# Mutating a minibinder against pyruvate synthase

The target is bacterial pyruvate synthase.

Target sequence: MGKSQQEEAKAVECGYWHLWRYNPALEAEGKNPFTLDSKEPQWDKFDEFLKGEVRFASVLKSFPDQAAELFEAAKANAQWRYNNYRRLARQQWGVDPDAASAE

Starting binder sequence: GPSPKAREIMRRFRRDARRIVRSFRERRRAQGGYLSSEDSLELHRRVDDAFFALIDEYDSEISDLEFLQAFQEYTASLGSIMMQV

Predicted starting complex, target first:
């Protein structure tokens, strides 16, 4: 069974998932069509979110040091994705490179 | 490196992920190029469900360590998957 709406909200809040949209109508207006809809993640909740899954609780008991390394790596990957989405959302759209460099 | 079973899980997951990406590219085309915030939520849900459905399929056939290896590779692959849509 998939995640409940409350668990999906937690996935977004902690940074496990990132919400975005793409609207080509903005591109027609000369604006960036990509929007990052999720707020900056509460990264301190990331580990708690993963630990709520039964399989991760088992792993923490069996391999606590390796589980800690996994959680750190998974968080770093999620942070990398968030930062990449931030770059996409902050990208200037429709700016003429020649006009911009003339400044 | 990842065990043979963790690599097998990820090989199968990547096949499923390509199918999911194709479905969302078709949806995007049908919507005039638009994808909503709810579409991105559904994309995350489907991809996550696909991975954990494979984990459930293997069940006790994979160790906790093999699960960790597969999950690490899964999370590392998400950026690439999302960018393909």
């Amino acid at each position: 069974m998939g995640k409940s709406q409350q668990e999906e909200a937690k996935a977004v809040e902690c940074g496990y998932w990132h919400l975005w949209r793409y609207n080509p109508a903005l591109e027609a207006e000369g604006k960036n069509p990509f929007t990052l809809d999720s707020k900056e993640p509460q990264w301190d909740k990331f580990d708690e979110f993963l630990k709520g899954e039964v399989r991760f609780a088992s792993v923490l008991k069996s391999f606590p040091d390796q589980a800690a390394e996994l959680f750190e790596a998974a968080k770093a990957n999620a942070q990398w994705r968030y930062n990449n989405y931030r770059r996409l959302a902050r990208q200037q759209w429709g700016v003429d490179p020649d006009a911009a460099s003339a400044e | 490196g990842p065990s043979p079973k963790a690599r097998e899980i990820m090989r199968r997951f990547r096949r499923d992920a390509r199918r999911i990406v194709r479905s969302f590219r078709e949806r995007r085309r049908a919507q005039g190029g638009y994808l909503s915030s709810e579409d991105s939520l559904e994309l995350h849900r489907r991809v996550d469900d696909a991975f954990f459905a494979l984990i459930d399929e293997y069940d006790s056939e994979i160790s906790d360590l093999e699960f960790l290896q597969a999950f690490q590779e899964y999370t590392a692959s998400l950026g690439s998957i999302m960018m393909q849509v």

All structures and effects on binding described here are computed predictions, not measurements.

## Design 1

The predicted effect of Ser63→Thr + Leu65→Tyr is neutral. In the binder's loop, threonine loses serine's faint contact with target Arg55, while on helix 3 tyrosine rests against target Phe63 as leucine does. The salt bridge from binder Asp64 to target Arg55 disappears without an evident net cost. The starting binder remains the current lead.

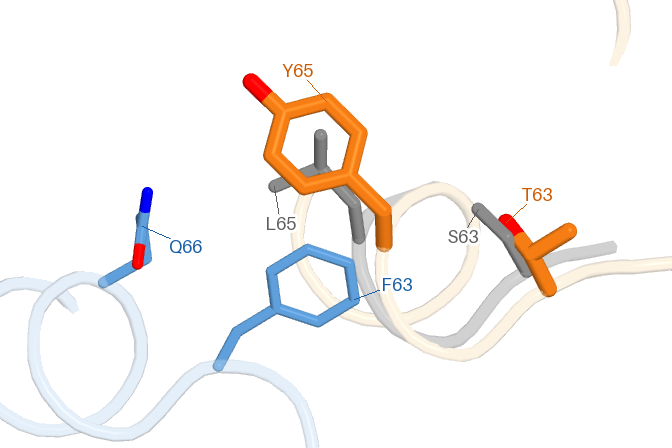
Leu65→Tyr + Ser63→Thr with target Phe63 and Gln66, showing old side chains in gray, new ones in orange and target residues in blue. The close-ups each come from a single predicted structure, whose polar contacts are dashed; some don't hold up in repeat predictions, and the text doesn't count them.

## Design 2

With Ser37→Thr + Thr75→Asp, the design is predicted to bind better and becomes the current lead. On helix 2, Thr37 adds a hydrogen bond to target Asp37 and a contact with target Leu19, plausibly because it offers both a hydroxyl and a methyl group. On helix 3, Asp75 keeps the contact with target Ala74 and the hydrogen bond to Asn77, but loses a backbone hydrogen bond to Arg81. Either mutation could supply the gain.

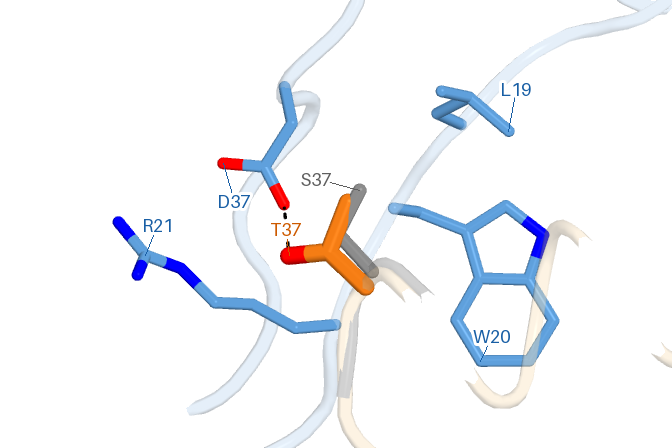
Ser37→Thr with target Leu19, Trp20, Arg21 and Asp37.

## Design 3

Leu65→Gln leaves predicted binding about the same and is not kept. The binder exchanges a nonpolar contact with target Phe63 for a hydrogen bond to target Gln66. The two interactions may be of similar value, and the earlier tyrosine also suggests a tolerant position.

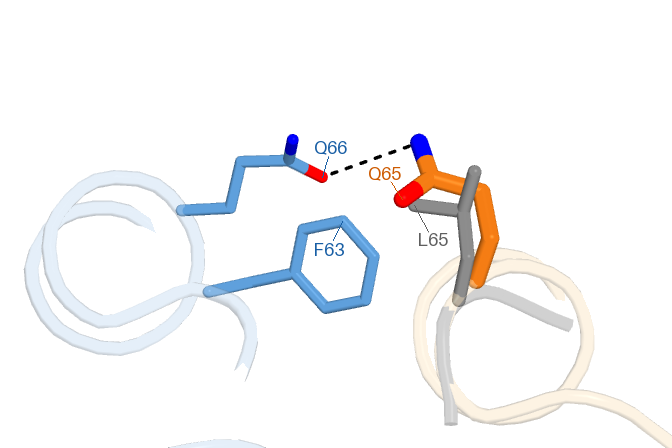
Leu65→Gln with target Phe63 and Gln66.

## Design 4

Arg28→Trp + Ser40→Val underperforms in silico, so the current lead stands. On helix 1, tryptophan only grazes target Tyr22, against which arginine lies. On helix 2, valine meets target Leu19 and Trp20 but lacks the hydroxyl that bonds serine to the Trp20 backbone. Covering a backbone polar group without giving it a partner may be costly, though either mutation could be responsible.

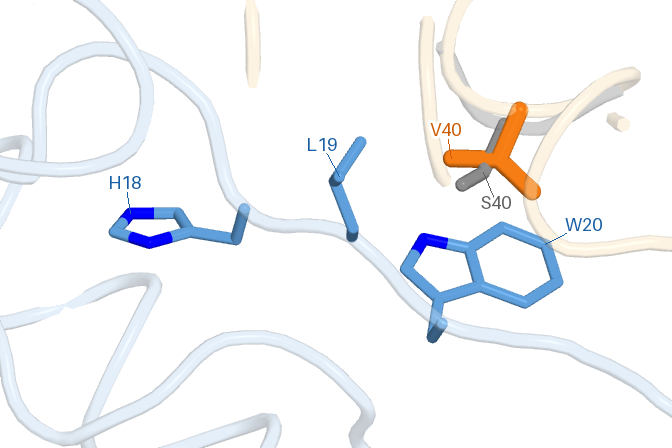
Ser40→Val with target His18, Leu19 and Trp20.

## Design 5

The predicted effect of Thr37→Asp + Asp48→Ala is negative, and both are discarded. The new aspartate loses threonine's hydrogen bond to target Asp37 and puts a like charge beside it. Further along helix 2, alanine removes the salt bridge to target Lys3 and hardly reaches Trp17. Added repulsion and lost attraction are both plausible causes.

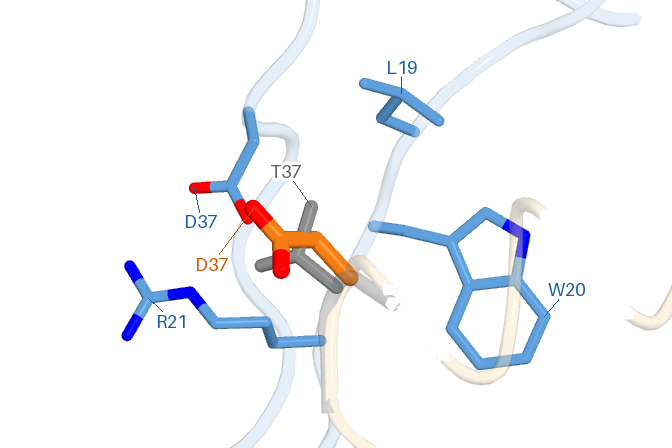
Thr37→Asp with target Leu19, Trp20, Arg21 and Asp37.

## Design 6

Leu78→Asn + Met82→Phe performs about as well as the current lead in silico and is not adopted. Near the end of helix 3, asparagine gives up most of leucine's contact with target Arg81, while phenylalanine, like methionine, only skims target Tyr85. Elsewhere, binder Asp48 gains a hydrogen bond to target Tyr16, so small gains and losses may cancel.

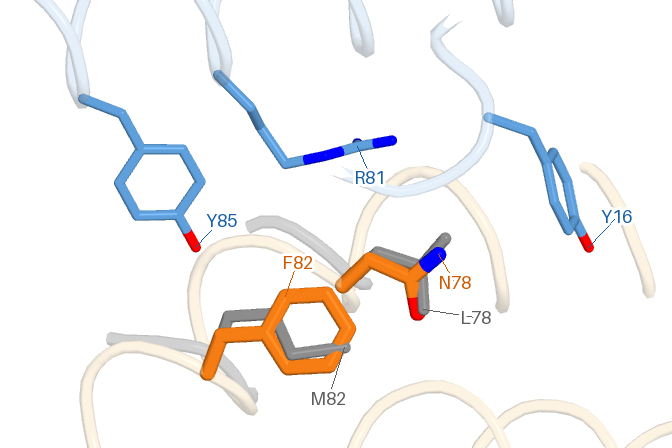
Leu78→Asn + Met82→Phe with target Tyr16, Arg81 and Tyr85.

## Design 7

The Leu68→Met design is predicted to bind more tightly and becomes the current lead. On helix 3, methionine retains leucine's contacts with target Val59, Gln66 and Leu70 and extends to Phe63 and Ala67. Binder Phe52 also settles against target Phe56. The gain belongs to this single mutation, probably because a longer, unbranched side chain adapts better to this largely nonpolar patch.

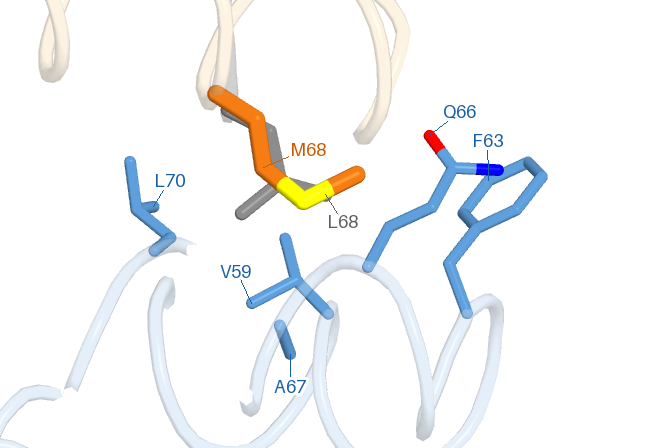
Leu68→Met with target Val59, Phe63, Gln66, Ala67 and Leu70.

## Design 8

With Phe71→Gly + Gly79→Tyr, the design is predicted to bind worse and is set aside. Glycine removes the helix 3 ring that lies against target Phe56, Leu70 and Ala74, and may also loosen the helix. Tyr79 spreads over target Trp80, Arg81, Asn84 and Tyr85, where the original glycine scarcely reaches Arg81. The new surface apparently cannot make up for the lost hydrophobic contact, although neither mutation is tested alone.

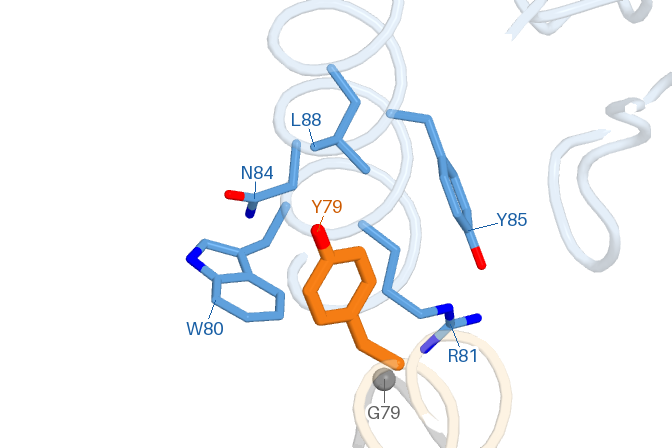
Gly79→Tyr with target Trp80, Arg81, Asn84, Tyr85 and Leu88.

## Design 9

Asp49→Glu + Phe52→Tyr makes no clear difference to predicted binding, and the current lead is retained. On helix 2, the longer glutamate makes fuller contact with target Gly2. Tyrosine, however, only brushes target Glu53 and Phe56, which phenylalanine meets closely. These shifts may offset each other.

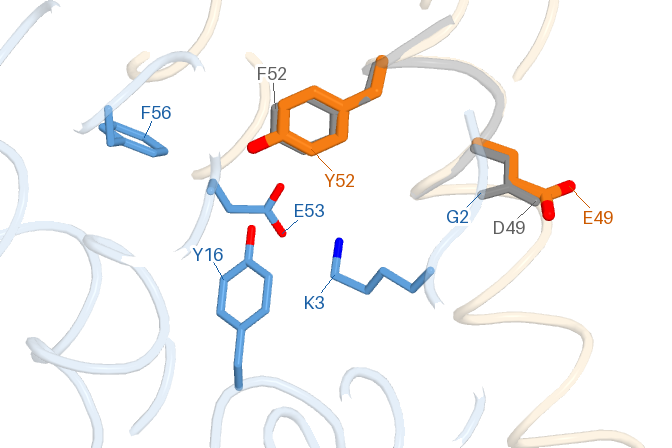
Phe52→Tyr + Asp49→Glu with target Gly2, Lys3, Tyr16, Glu53 and Phe56.

## Design 10

For Arg28→Leu + Arg45→Leu, the predicted effect is strongly negative, and neither is kept. Leu28 makes no lasting contact, leaving target Tyr22 without this partner. On helix 2, Leu45 touches target Lys3, Glu8 and Trp17 but cannot reproduce arginine's salt bridge to Glu8. A nonpolar side chain probably suits those charged neighbors poorly, though the loss at position 28 may matter as much.

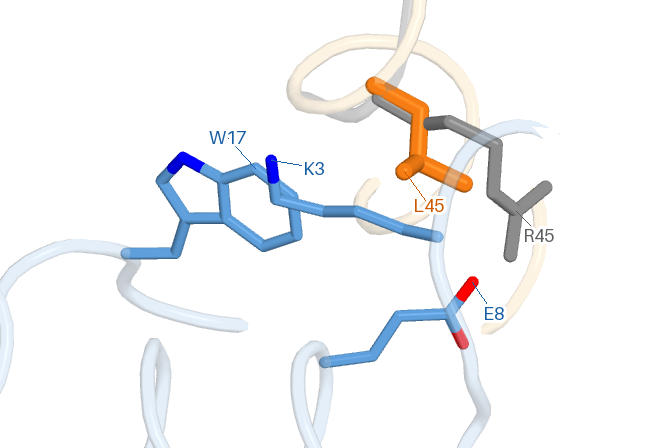
Arg45→Leu with target Lys3, Glu8 and Trp17.

## Design 11

Ser36→Pro is neutral in silico and is not carried forward. In the loop before helix 2, both residues make only glancing contact with target Trp20 and Arg21. The loop seems to accept proline's restricted backbone without benefiting from it.

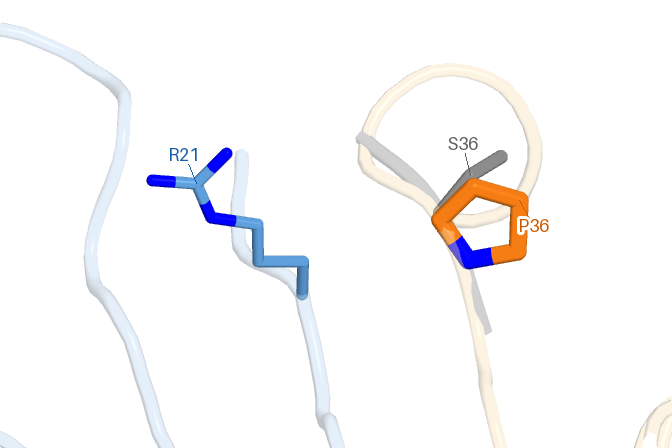
Ser36→Pro with target Arg21.

## Design 12

Predicted binding is essentially unchanged by Phe67→Tyr, so phenylalanine stays. Either ring on helix 3 sits against target Arg55, Phe56 and Val59. The shared aromatic surface likely does the work, with the added hydroxyl finding no new partner.

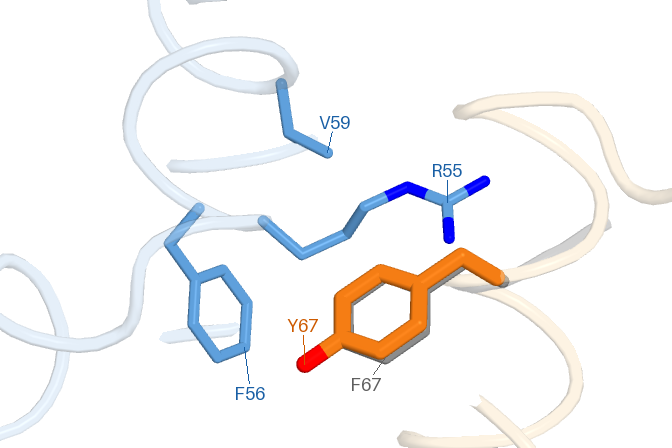
Phe67→Tyr with target Arg55, Phe56 and Val59.

## Design 13

The Asp48→Leu + Ile55→Gln design is predicted to bind far more weakly and is dropped. Leucine trades the salt bridge to target Lys3 and the contact with Trp17 for a contact with Tyr16. Gln55, also on helix 2, loses isoleucine's slight touch on target Arg55. Farther away, target Tyr22 loses its contacts with binder Arg28 and Tyr34 and its backbone hydrogen bond with binder Leu35. This suggests a wider shift in how the binder sits, which either mutation could cause.

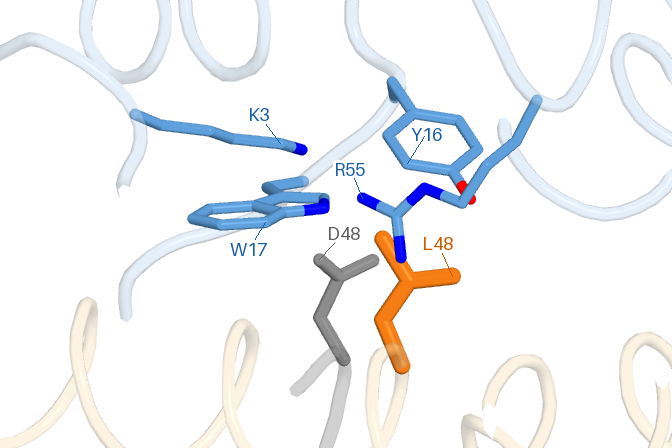
Asp48→Leu with target Lys3, Tyr16, Trp17 and Arg55.

## Design 14

Arg28→Lys + Met82→Phe outperforms the current lead in silico and replaces it. Lysine, long and positively charged like arginine, preserves the contact with target Tyr22. Phe82 rests against target Arg81, whereas methionine only skims Tyr85, and an aromatic ring can pair favorably with arginine. Met82→Phe brings no net gain alongside Leu78→Asn in design 6, so its value may depend on binder Leu78, or the benefit may come from lysine.

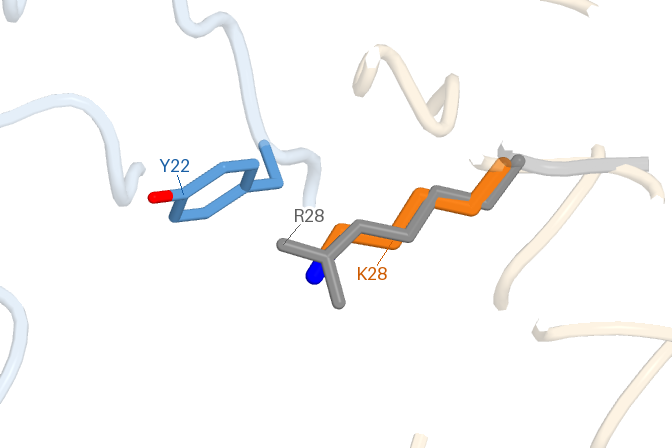
Arg28→Lys with target Tyr22.

## Design 15

With Tyr34→Val + Leu43→Lys, predicted binding holds level, and the current lead stays. In the binder's loop, valine keeps tyrosine's contact with target Pro24 but not those with Tyr22 and Asn23. On helix 2, lysine gives up leucine's contact with target Trp20. A new salt bridge from binder Asp59 to target Arg55 may compensate, or the lost contacts may contribute little.

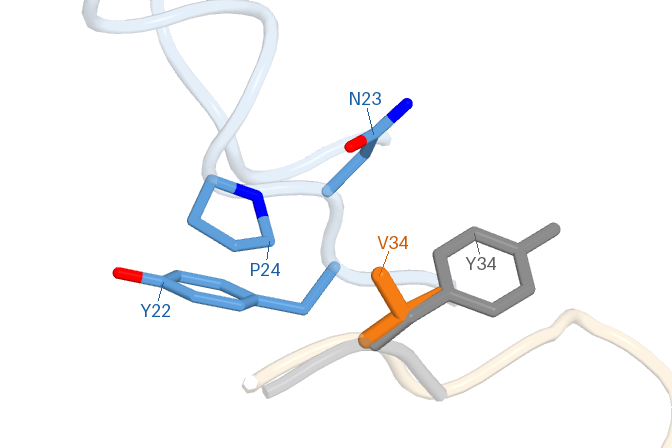
Tyr34→Val with target Tyr22, Asn23 and Pro24.

## Design 16

Met68→Leu + Gln72→Phe has a negative predicted effect and is not kept. Leucine no longer reaches target Phe63, and binder Phe71 loses touch with target Ala74. One helical turn from position 68, Phe72 keeps glutamine's contact with target Leu70 and adds Ala73. Because design 7 isolates the advantage of methionine, its reversal is the likelier cause.

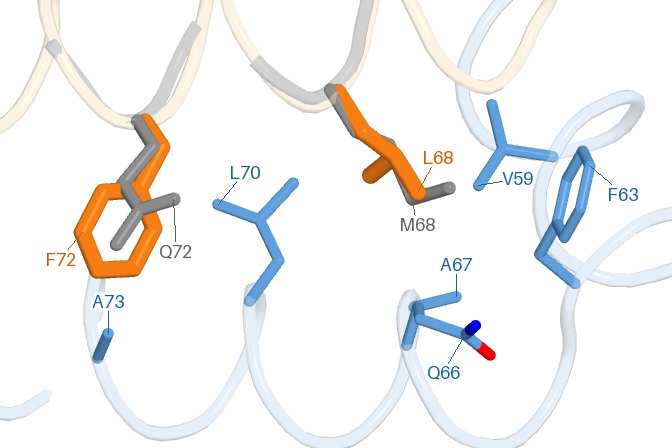
Met68→Leu + Gln72→Phe with target Val59, Phe63, Gln66, Ala67, Leu70 and Ala73.

## Design 17

Carrying Ser63→Phe + Asp75→Gln, the design is predicted to bind worse, leaving the current lead in place. Phenylalanine finds no stable partner, and nearby binder Asp59 and Ile62 lose their backbone hydrogen bonds to target Arg55. Gln75 loses the hydrogen bond to target Asn77 and only grazes Ala74. Threonine and aspartate both make that bond, so glutamine may be too long, although the changes in the loop could equally explain the result.

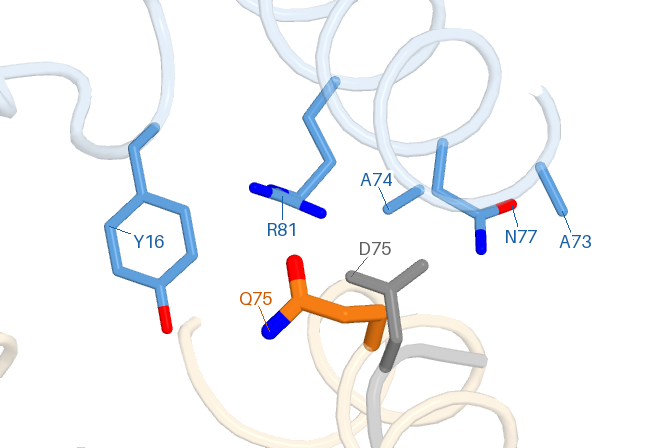
Asp75→Gln with target Tyr16, Ala73, Ala74, Asn77 and Arg81.

## Design 18

In silico, Leu35→Pro + Ser40→Asp underperforms, and both are rejected. Proline loses leucine's contact with target Trp20 and the loop's backbone hydrogen bond to target Tyr22, consistent with its lack of an amide hydrogen. Asp40 still bonds to the target Trp20 backbone but leans against Leu19 instead of Trp20. The broken backbone pairing is a plausible cause, though it is not isolated.

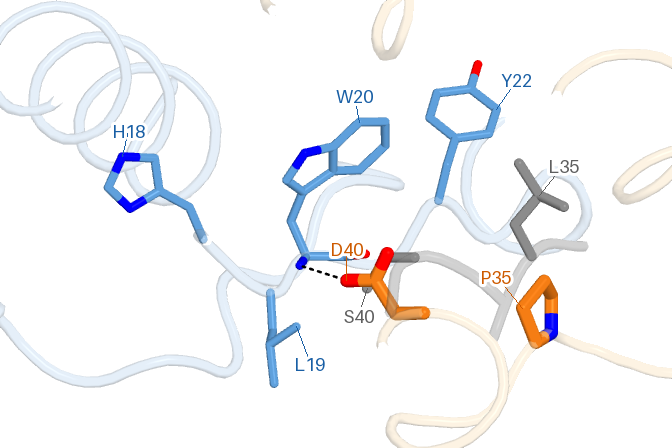
Ser40→Asp + Leu35→Pro with target His18, Leu19, Trp20 and Tyr22.

## The final lead

Design 14 is the best overall, carrying Arg28→Lys + Ser37→Thr + Leu68→Met + Thr75→Asp + Met82→Phe. It is predicted to bind far better than the starting binder, and its interface is modelled with confidence.

Final binder sequence: GPSPKAREIMRRFRRDARRIVRSFRERKRAQGGYLSTEDSLELHRRVDDAFFALIDEYDSEISDLEFMQAFQEYDASLGSIFMQV

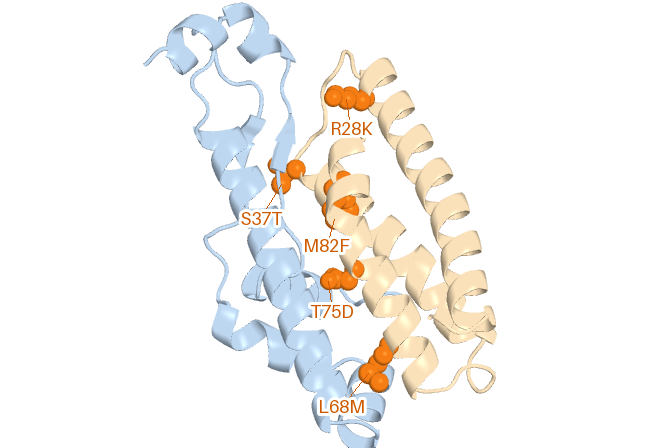
The final complex, with the target in pale blue, the binder in pale orange and side chains that differ from the start as orange spheres.

## What this target wants from a binder

Along binder helix 3, the predictions favor a nonpolar face against target Phe56, Val59, Phe63 and Leu70: an aromatic ring at 67, phenylalanine at 71 and flexible methionine at 68, the only gain traced to a single mutation. Beyond that patch, they favor a short hydrogen-bonding residue at 75 for target Asn77, and possibly Leu78 with Phe82 against target Arg81.

Along helix 2, the predictions favor matched polar groups. Binder Thr37 bonds to target Asp37, binder Ser40 and His44 to the target backbone, and binder Arg45 and Asp48 to target Glu8 and Lys3, respectively. Target Tyr22 appears best served by a long, positively charged side chain at binder position 28 and by backbone pairing with binder Leu35.

The predictions argue against nonpolar replacements at binder positions 28, 40, 45 and 48, negative charge at 37, proline at 35 and glycine at 71, although each warning rests on paired mutations. Positions 36 and 65 appear to leave room for variation.